# Designing a minibinder against a Streptomyces DUF6303 protein

The surface this binder covers is a sheet of beta strands and its bordering loops, on a DUF6303 family protein from Streptomyces. The binder, 82 residues long, lays its second and third helices across that surface. Structures and binding outcomes here all come from computer prediction, with nothing measured in the laboratory.

Target sequence: MEIKHDGTPYYAALVCSGTFGEPAAWTLHIVDEDGVMSEALFQWPCCSVPVPLLDRYDALAVIGFAPVTGGVEAWSWNECSREGAGSYFIATARVRPLRADELSAATGPTLKRLGM

Starting binder: RRYKLLVFFSDNPSDLIEQAEEILEEADKDDYDLVAVLVMALSRKLLEFRASGDPDDEELEDELTATFAKAVKAFVRLADEQ

Predicted structure:
Amino acid sequence: MEIKHDGTPYYAALVCSGTFGEPAAWTLHIVDEDGVMSEALFQWPCCSVPVPLLDRYDALAVIGFAPVTGGVEAWSWNECSREGAGSYFIATARVRPLRADELSAATGPTLKRLGM
Amino acid sequence: RRYKLLVFFSDNPSDLIEQAEEILEEADKDDYDLVAVLVMALSRKLLEFRASGDPDDEELEDELTATFAKAVKAFVRLADEQ
């Protein structure tokens, strides 16, 4: 069935999942506009710094997605505070599935790591 | 500001789902931080579930997944309202 079509809006959510005193881990989730999460996700365990932009785009391509808009301005960064645990971040961006021609290129040399 | 985000999210996944649904049903712009912490709690719990590898809990994992997606969508909406 039905996997959603290429035109369906999606969000990438990059979530910091550490707690105070533990190394942070970052997880990249894909969620469509209807609130259905993609089965694919990508994780950077034990990463105490925000995932660099190019690493995010490489991970998106690995899980079958591309940003709708390039560059740093595509991501909306939101800081949250939690008493006794410090600050946490959630970053979101609009993404889309790779098109069929992009998938073919992605399995060949022309994909090029997203600047890695 | 004295807003307390004491996270009382249950370690039990079914109870966490119930807490999440209550928060998301009534969330408004004043609940931005609460919804953000909820997204993080759900992400962590979902990852714990997937790491366990127990296929007999597939129905509960599906509920966690759907709840997490609702929380992210709500968070995006509330962040846009800031």

Each variant carries substitutions made in the incumbent, the best design so far, and is compared with it. Substitutions are always in the binder, and target residues are identified as such.

## Variant 1: M40->V, R44->E, K73->M

Should this be considered a gain-of-binding variant?

Result: Yes, a large gain is predicted.

On helix 2, V40 keeps methionine's packing against target V15 and Y88 and adds target I90. R44 sat near another positive charge, target R82. E44 removes that repulsion while still hydrogen bonding to the backbone of target G18. On helix 3, M73 gives up lysine's hydrogen bond to the target E33 backbone but lies against target Y11, V31, D32 and E33. Better charge matching and wider nonpolar contact may both contribute. All three substitutions carry forward in the new incumbent.

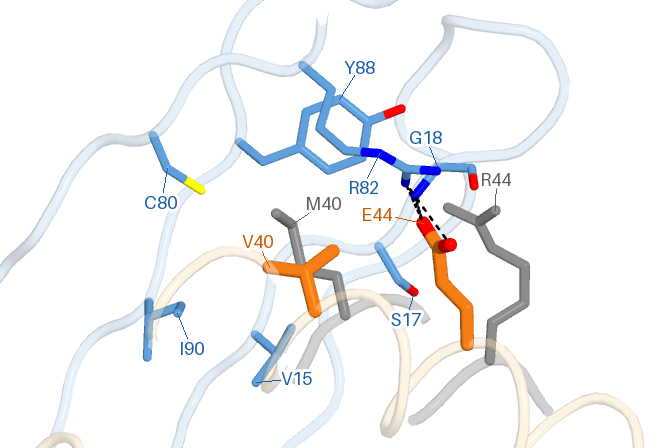
M40->V and R44->E near target V15, S17, G18, R82, Y88 and I90, with old side chains gray, new ones orange and target residues blue. These views use one predicted model apiece and draw its polar contacts as dashes; the text follows the consensus of the predictions, so the two can differ.

## Variant 2: Y3->F, L47->S, M73->H

How would you characterise the binding outcome?

Result: Predicted binding is impaired, and the incumbent stays.

Loop residue 3 loses its contact with target C80 and S81. On helix 2, S47 trades leucine's packing on target T27 for a hydrogen bond to target Q43. H73 bonds to the backbone of target D32 and E33 but leaves target V31. The new polar bonds may not repay the lost packing.

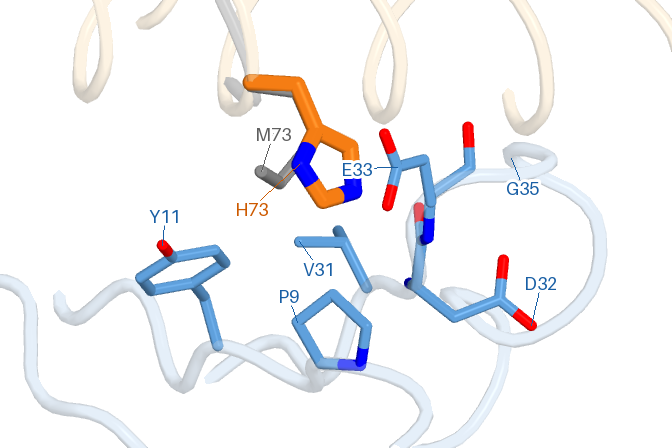
M73->H beside target Y11, V31, D32 and E33.

## Variant 3: A36->S, D62->R

Would these substitutions tighten or loosen the grip on the target?

Result: Tighten it considerably, according to the prediction.

A36, on helix 2, only grazed target N78, C80 and I90. Serine adds a hydroxyl that hydrogen bonds to target N78. Nearby, binder D33 gains a bond to the same asparagine, and binder Y32 gains one to the target W77 backbone. Position 62, on helix 3, has no lasting target contact before or after, so this polar network is the likelier explanation, though neither substitution is tested alone. Both carry forward in the new incumbent.

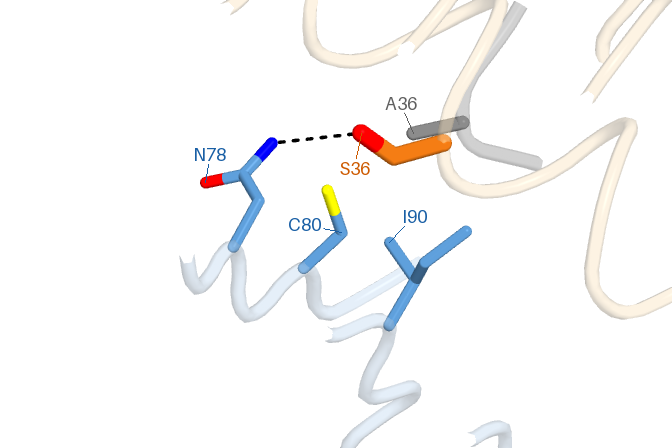
A36->S beside target N78, C80 and I90.

## Variant 4: S43->N, A69->S

Good or bad for binding?

Result: Very bad, as modelled; the incumbent stays.

No reliable bound arrangement emerges. In the incumbent, S43 on helix 2 touches target V15 and hydrogen bonds to target H29, while A69 on helix 3 nestles against target V31, G35 and V36. Extra bulk at either site, or polarity at 69, may fit poorly.

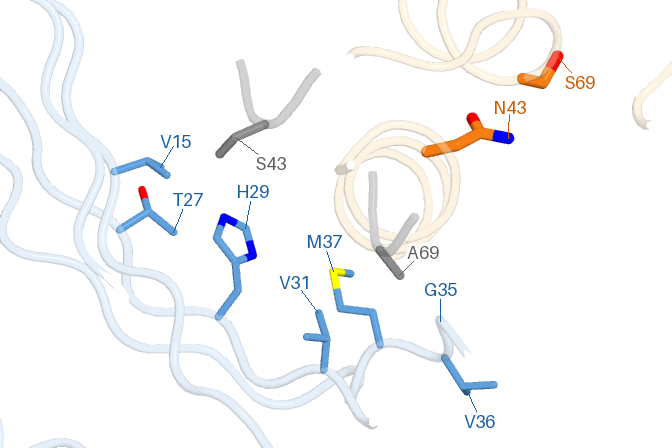
A69->S and S43->N placed on the incumbent's pose, near target V15, H29, V31, G35 and V36.

## Variant 5: Y32->L, L47->P, F68->Y

In which direction does this set push binding?

Result: Sharply downward in the prediction, so it is dropped.

L32 cannot make tyrosine's bond to the target W77 backbone, and binder D33 loses its bond to target N78. P47 leaves target T27, and proline may distort helix 2. On helix 3, Y68 keeps phenylalanine's packing on target H29 and M37 and adds a bond to that histidine, but binder S43 loses its own.

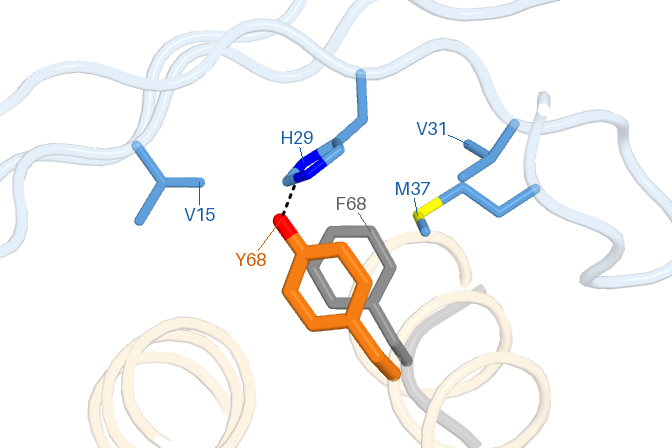
F68->Y beside target H29 and M37.

## Variant 6: L46->I, A69->S

Would this variant bind any differently from the incumbent?

Result: Yes, it is predicted to bind far more weakly and is set aside.

The model cannot place it with confidence. L46, on helix 2, normally rests on target M37, and isoleucine's branching near the backbone may spoil that fit. A69->S appears in a second heavy loss, suggesting that its hydroxyl is unwelcome, although it again has company.

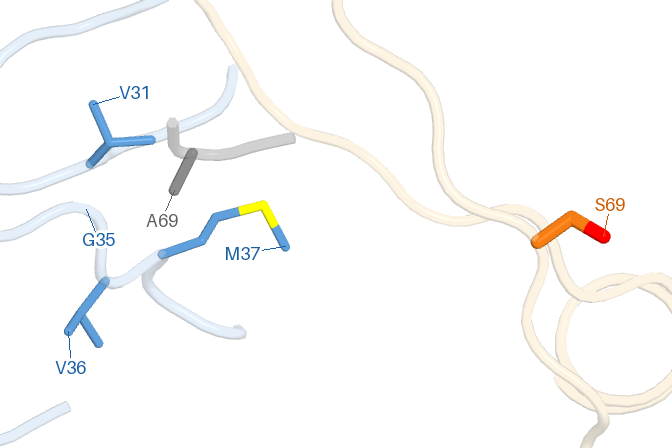
A69->S placed on the incumbent's pose, near target V31, G35 and V36.

## Variant 7: F8->N, F68->R, M73->R

Should this count as a gain-of-binding variant?

Result: No, it loses much of its predicted binding, and the incumbent stands.

Its position on the target is uncertain. Loop residue F8 only brushed target E83, but F68 covered target H29 and M37, and M73 lay against target Y11 and E33. Charged arginines probably make poor replacements for that nonpolar packing, even with acidic target residues nearby.

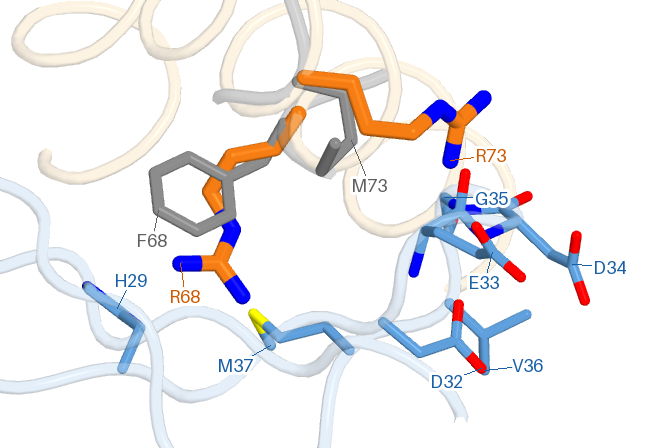
F68->R and M73->R placed on the incumbent's pose, near target H29, D32, E33 and M37.

## Variant 8: E44->Q, L46->M, F68->N

How is the binding outcome best described?

Result: Modelled binding is severely impaired; nothing carries forward.

There is no dependable complex to inspect. Q44 removes the charge from a side chain that hydrogen bonded to target S17. The other two substitutions alter residues packed on target M37, and swapping the F68 ring for a small polar amide plausibly leaves a gap.

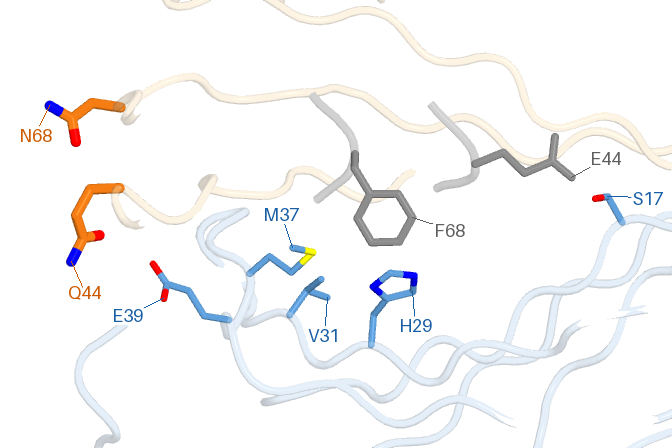
F68->N and E44->Q placed on the incumbent's pose, near target S17, H29 and M37.

## Variant 9: S36->A, S43->N, M73->F

Would the grip on the target tighten or loosen?

Result: It is predicted to loosen greatly, so the incumbent remains.

A36 touches target C80 but cannot bond to target N78, and the D33 and Y32 bonds gained in variant 3 vanish, with binder Y32 bonding to target N78 instead. N43 keeps serine's contacts, though binder L46 leaves target M37. F73 spreads onto target P9, V31 and D32. That broader contact may not offset the disrupted polar network.

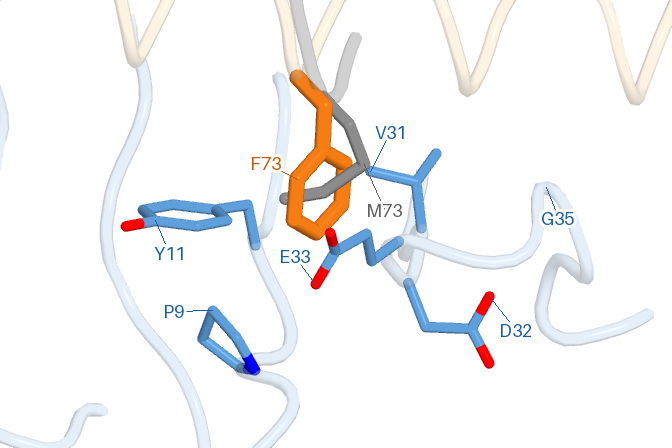
M73->F beside target P9, Y11, V31, D32 and E33.

## Variant 10: Y32->I, D33->P, V76->A

Is this combination good or bad for binding?

Result: Decidedly bad for predicted binding, and it is discarded.

I32 loses the bond to the target W77 backbone, and P33 loses the bond to target N78; neither side chain can hydrogen bond. On helix 3, the shorter A76 still touches target Y11 but no longer reaches target T92. Any of these losses could matter.

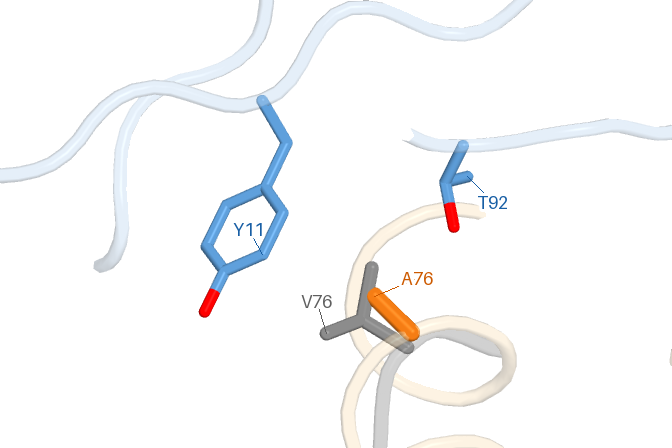
V76->A beside target Y11 and T92.

## Variant 11: Y3->D, L34->D, F75->Y

Which way do these substitutions push binding?

Result: Downward, by the model's estimate; the incumbent holds.

Positions 3 and 34 have no lasting target contact before or after, though a charge at 34 could unsettle helix 2. On helix 3, Y75 keeps phenylalanine's packing on target I90 and T92 but leaves target N78. Binder Y32 and D33 also lose their hydrogen bonds, so the added hydroxyl may disturb that corner.

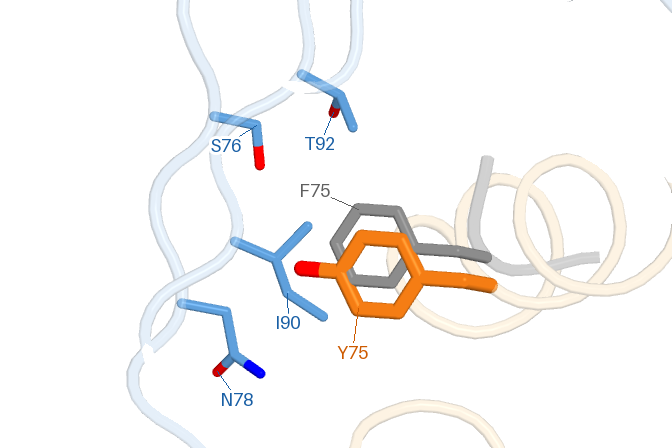
F75->Y beside target N78, I90 and T92.

## Variant 12: L47->V, T65->V

Would this pair leave the binder binding any differently from the incumbent?

Result: Yes, more weakly in the prediction, so neither is kept.

V47 touches target L41 in place of target T27. On helix 3, V65 rests on target M37 just as threonine did. Further off, binder Y32, D33 and S36 all lose their hydrogen bonds, perhaps because the binder settles a little differently.

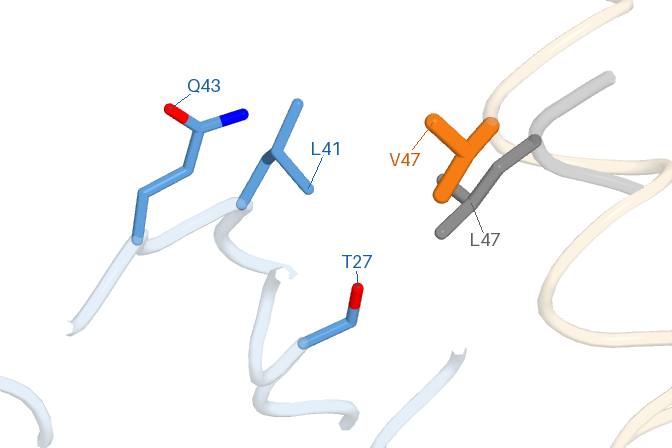
L47->V near target T27, L41 and Q43.

## Variant 13: D28->E, S43->N

Does this qualify as a gain-of-binding variant?

Result: No, a large loss is predicted, and the incumbent is retained.

The binder finds no convincing placement. Loop residue D28 had no lasting target contact, so suspicion falls on N43. Asparagine can bond to target H29, as variant 9 shows, but may sit there less comfortably than the smaller serine.

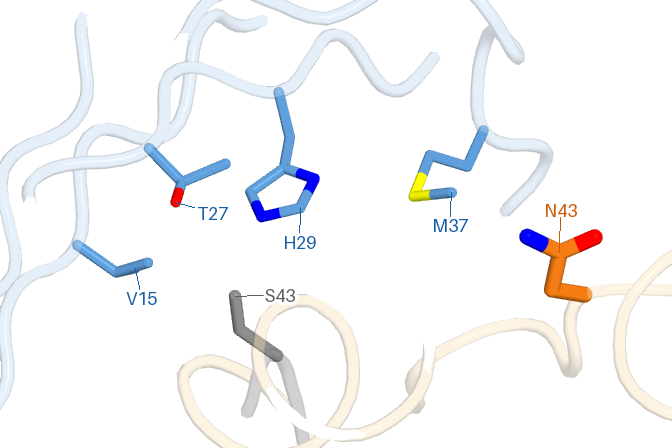
S43->N placed on the incumbent's pose, near target V15 and H29.

## Variant 14: E61->L, A66->R

How would you describe the effect on binding?

Result: Computed binding is strongly impaired; the incumbent stays.

Both positions lie on helix 3. Position 61 stays clear of the target, and R66, like alanine, only skims target G35. The hydrogen bonds of the Y32, D33 and S36 network are lost, with binder Y32 switching to target N78, but the local contacts do not explain why.

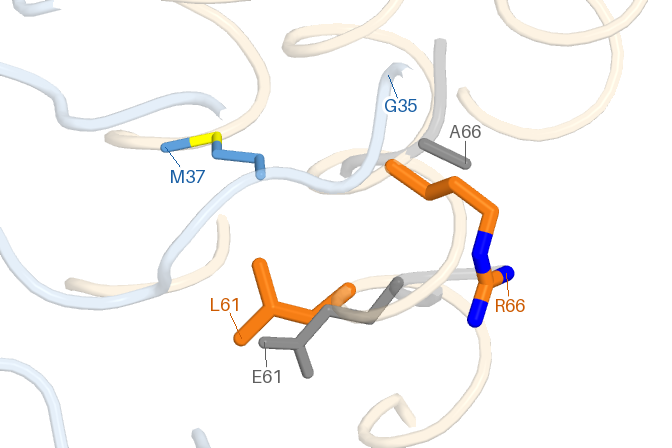
A66->R and E61->L, with target G35 and M37.

## Variant 15: E61->L, A79->R

Would these substitutions make the grip tighter or looser?

Result: Much looser, as predicted, and both are dropped.

L61 again makes no lasting contact. On helix 3, A79 scarcely reached target S76, whereas R79 hydrogen bonds to target S76 and T92. Yet binder Y32 and D33 lose their bonds to target W77 and N78, respectively. Arginine may crowd that corner, or E61->L, shared with variant 14, may act indirectly.

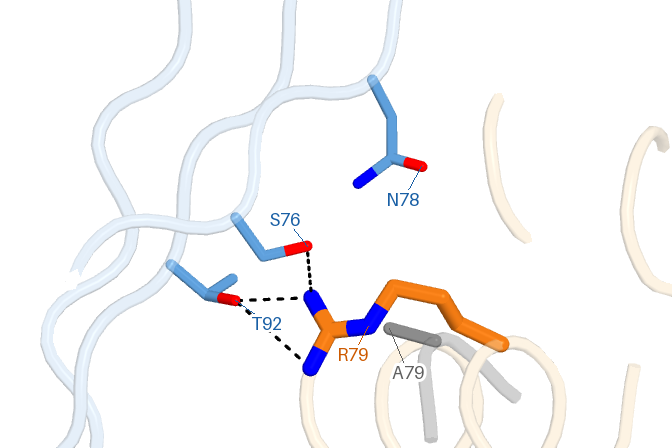
A79->R beside target S76, N78 and T92.

## Variant 16: L46->I, A66->P, F68->H

Good or bad for binding: these three together?

Result: Very bad in the prediction, leaving the incumbent in place.

No trustworthy bound structure results. I46 and the more polar H68 both change side chains that rested on target M37. P66, at a position just grazing target G35, may kink helix 3. Their effects cannot be separated.

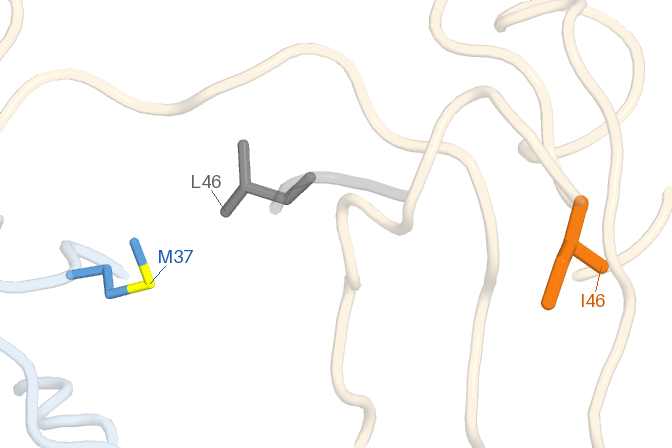
L46->I placed on the incumbent's pose, beside target M37.

## The best design and what the target wants

Variant 3 is the best design, carrying M40->V, R44->E, K73->M, A36->S and D62->R. Its modelled interface is confident, and its predicted binding is far better than that of the starting binder.

Final binder: RRYKLLVFFSDNPSDLIEQAEEILEEADKDDYDLVSVLVVALSEKLLEFRASGDPDDEELERELTATFAKAVMAFVRLADEQ

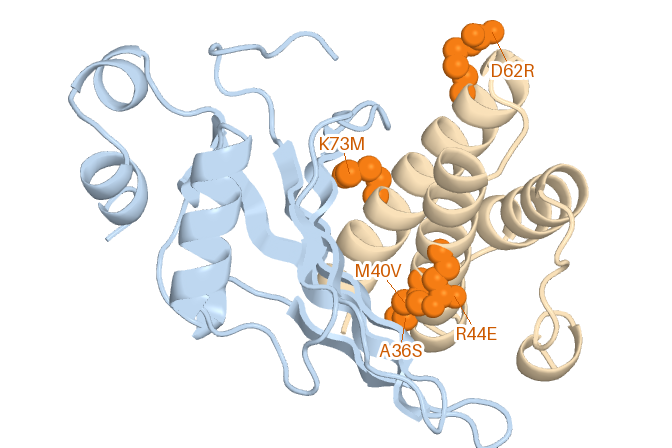
The whole final complex, with the target pale blue, the binder pale orange and side chains that differ from the start as orange spheres.

Since substitutions come in groups, the preferences at single positions are inferences. On helix 2, the predictions favor a polar cluster: binder Y32 bonding to the target W77 backbone, and D33 and S36 to target N78. They also favor a compact nonpolar V40 over target V15 and Y88, a small S43 bonding to target H29, and an acidic E44 by target S17, where arginine faces a like charge in target R82.

The remainder is mostly close packing. Binder L46, T65 and an aromatic F68 surround target M37, L47 covers target T27, and a small A69 fits against target V31, G35 and V36. Binder V39 and F75 meet target I90, V72 meets target A13 and V31, and nonpolar M73 and V76 meet target Y11.

The predictions argue against prolines in these helices, larger residues at 43 and 69, polar replacements for F68, and new hydrogen bonds that come at the cost of existing packing or the network around target N78.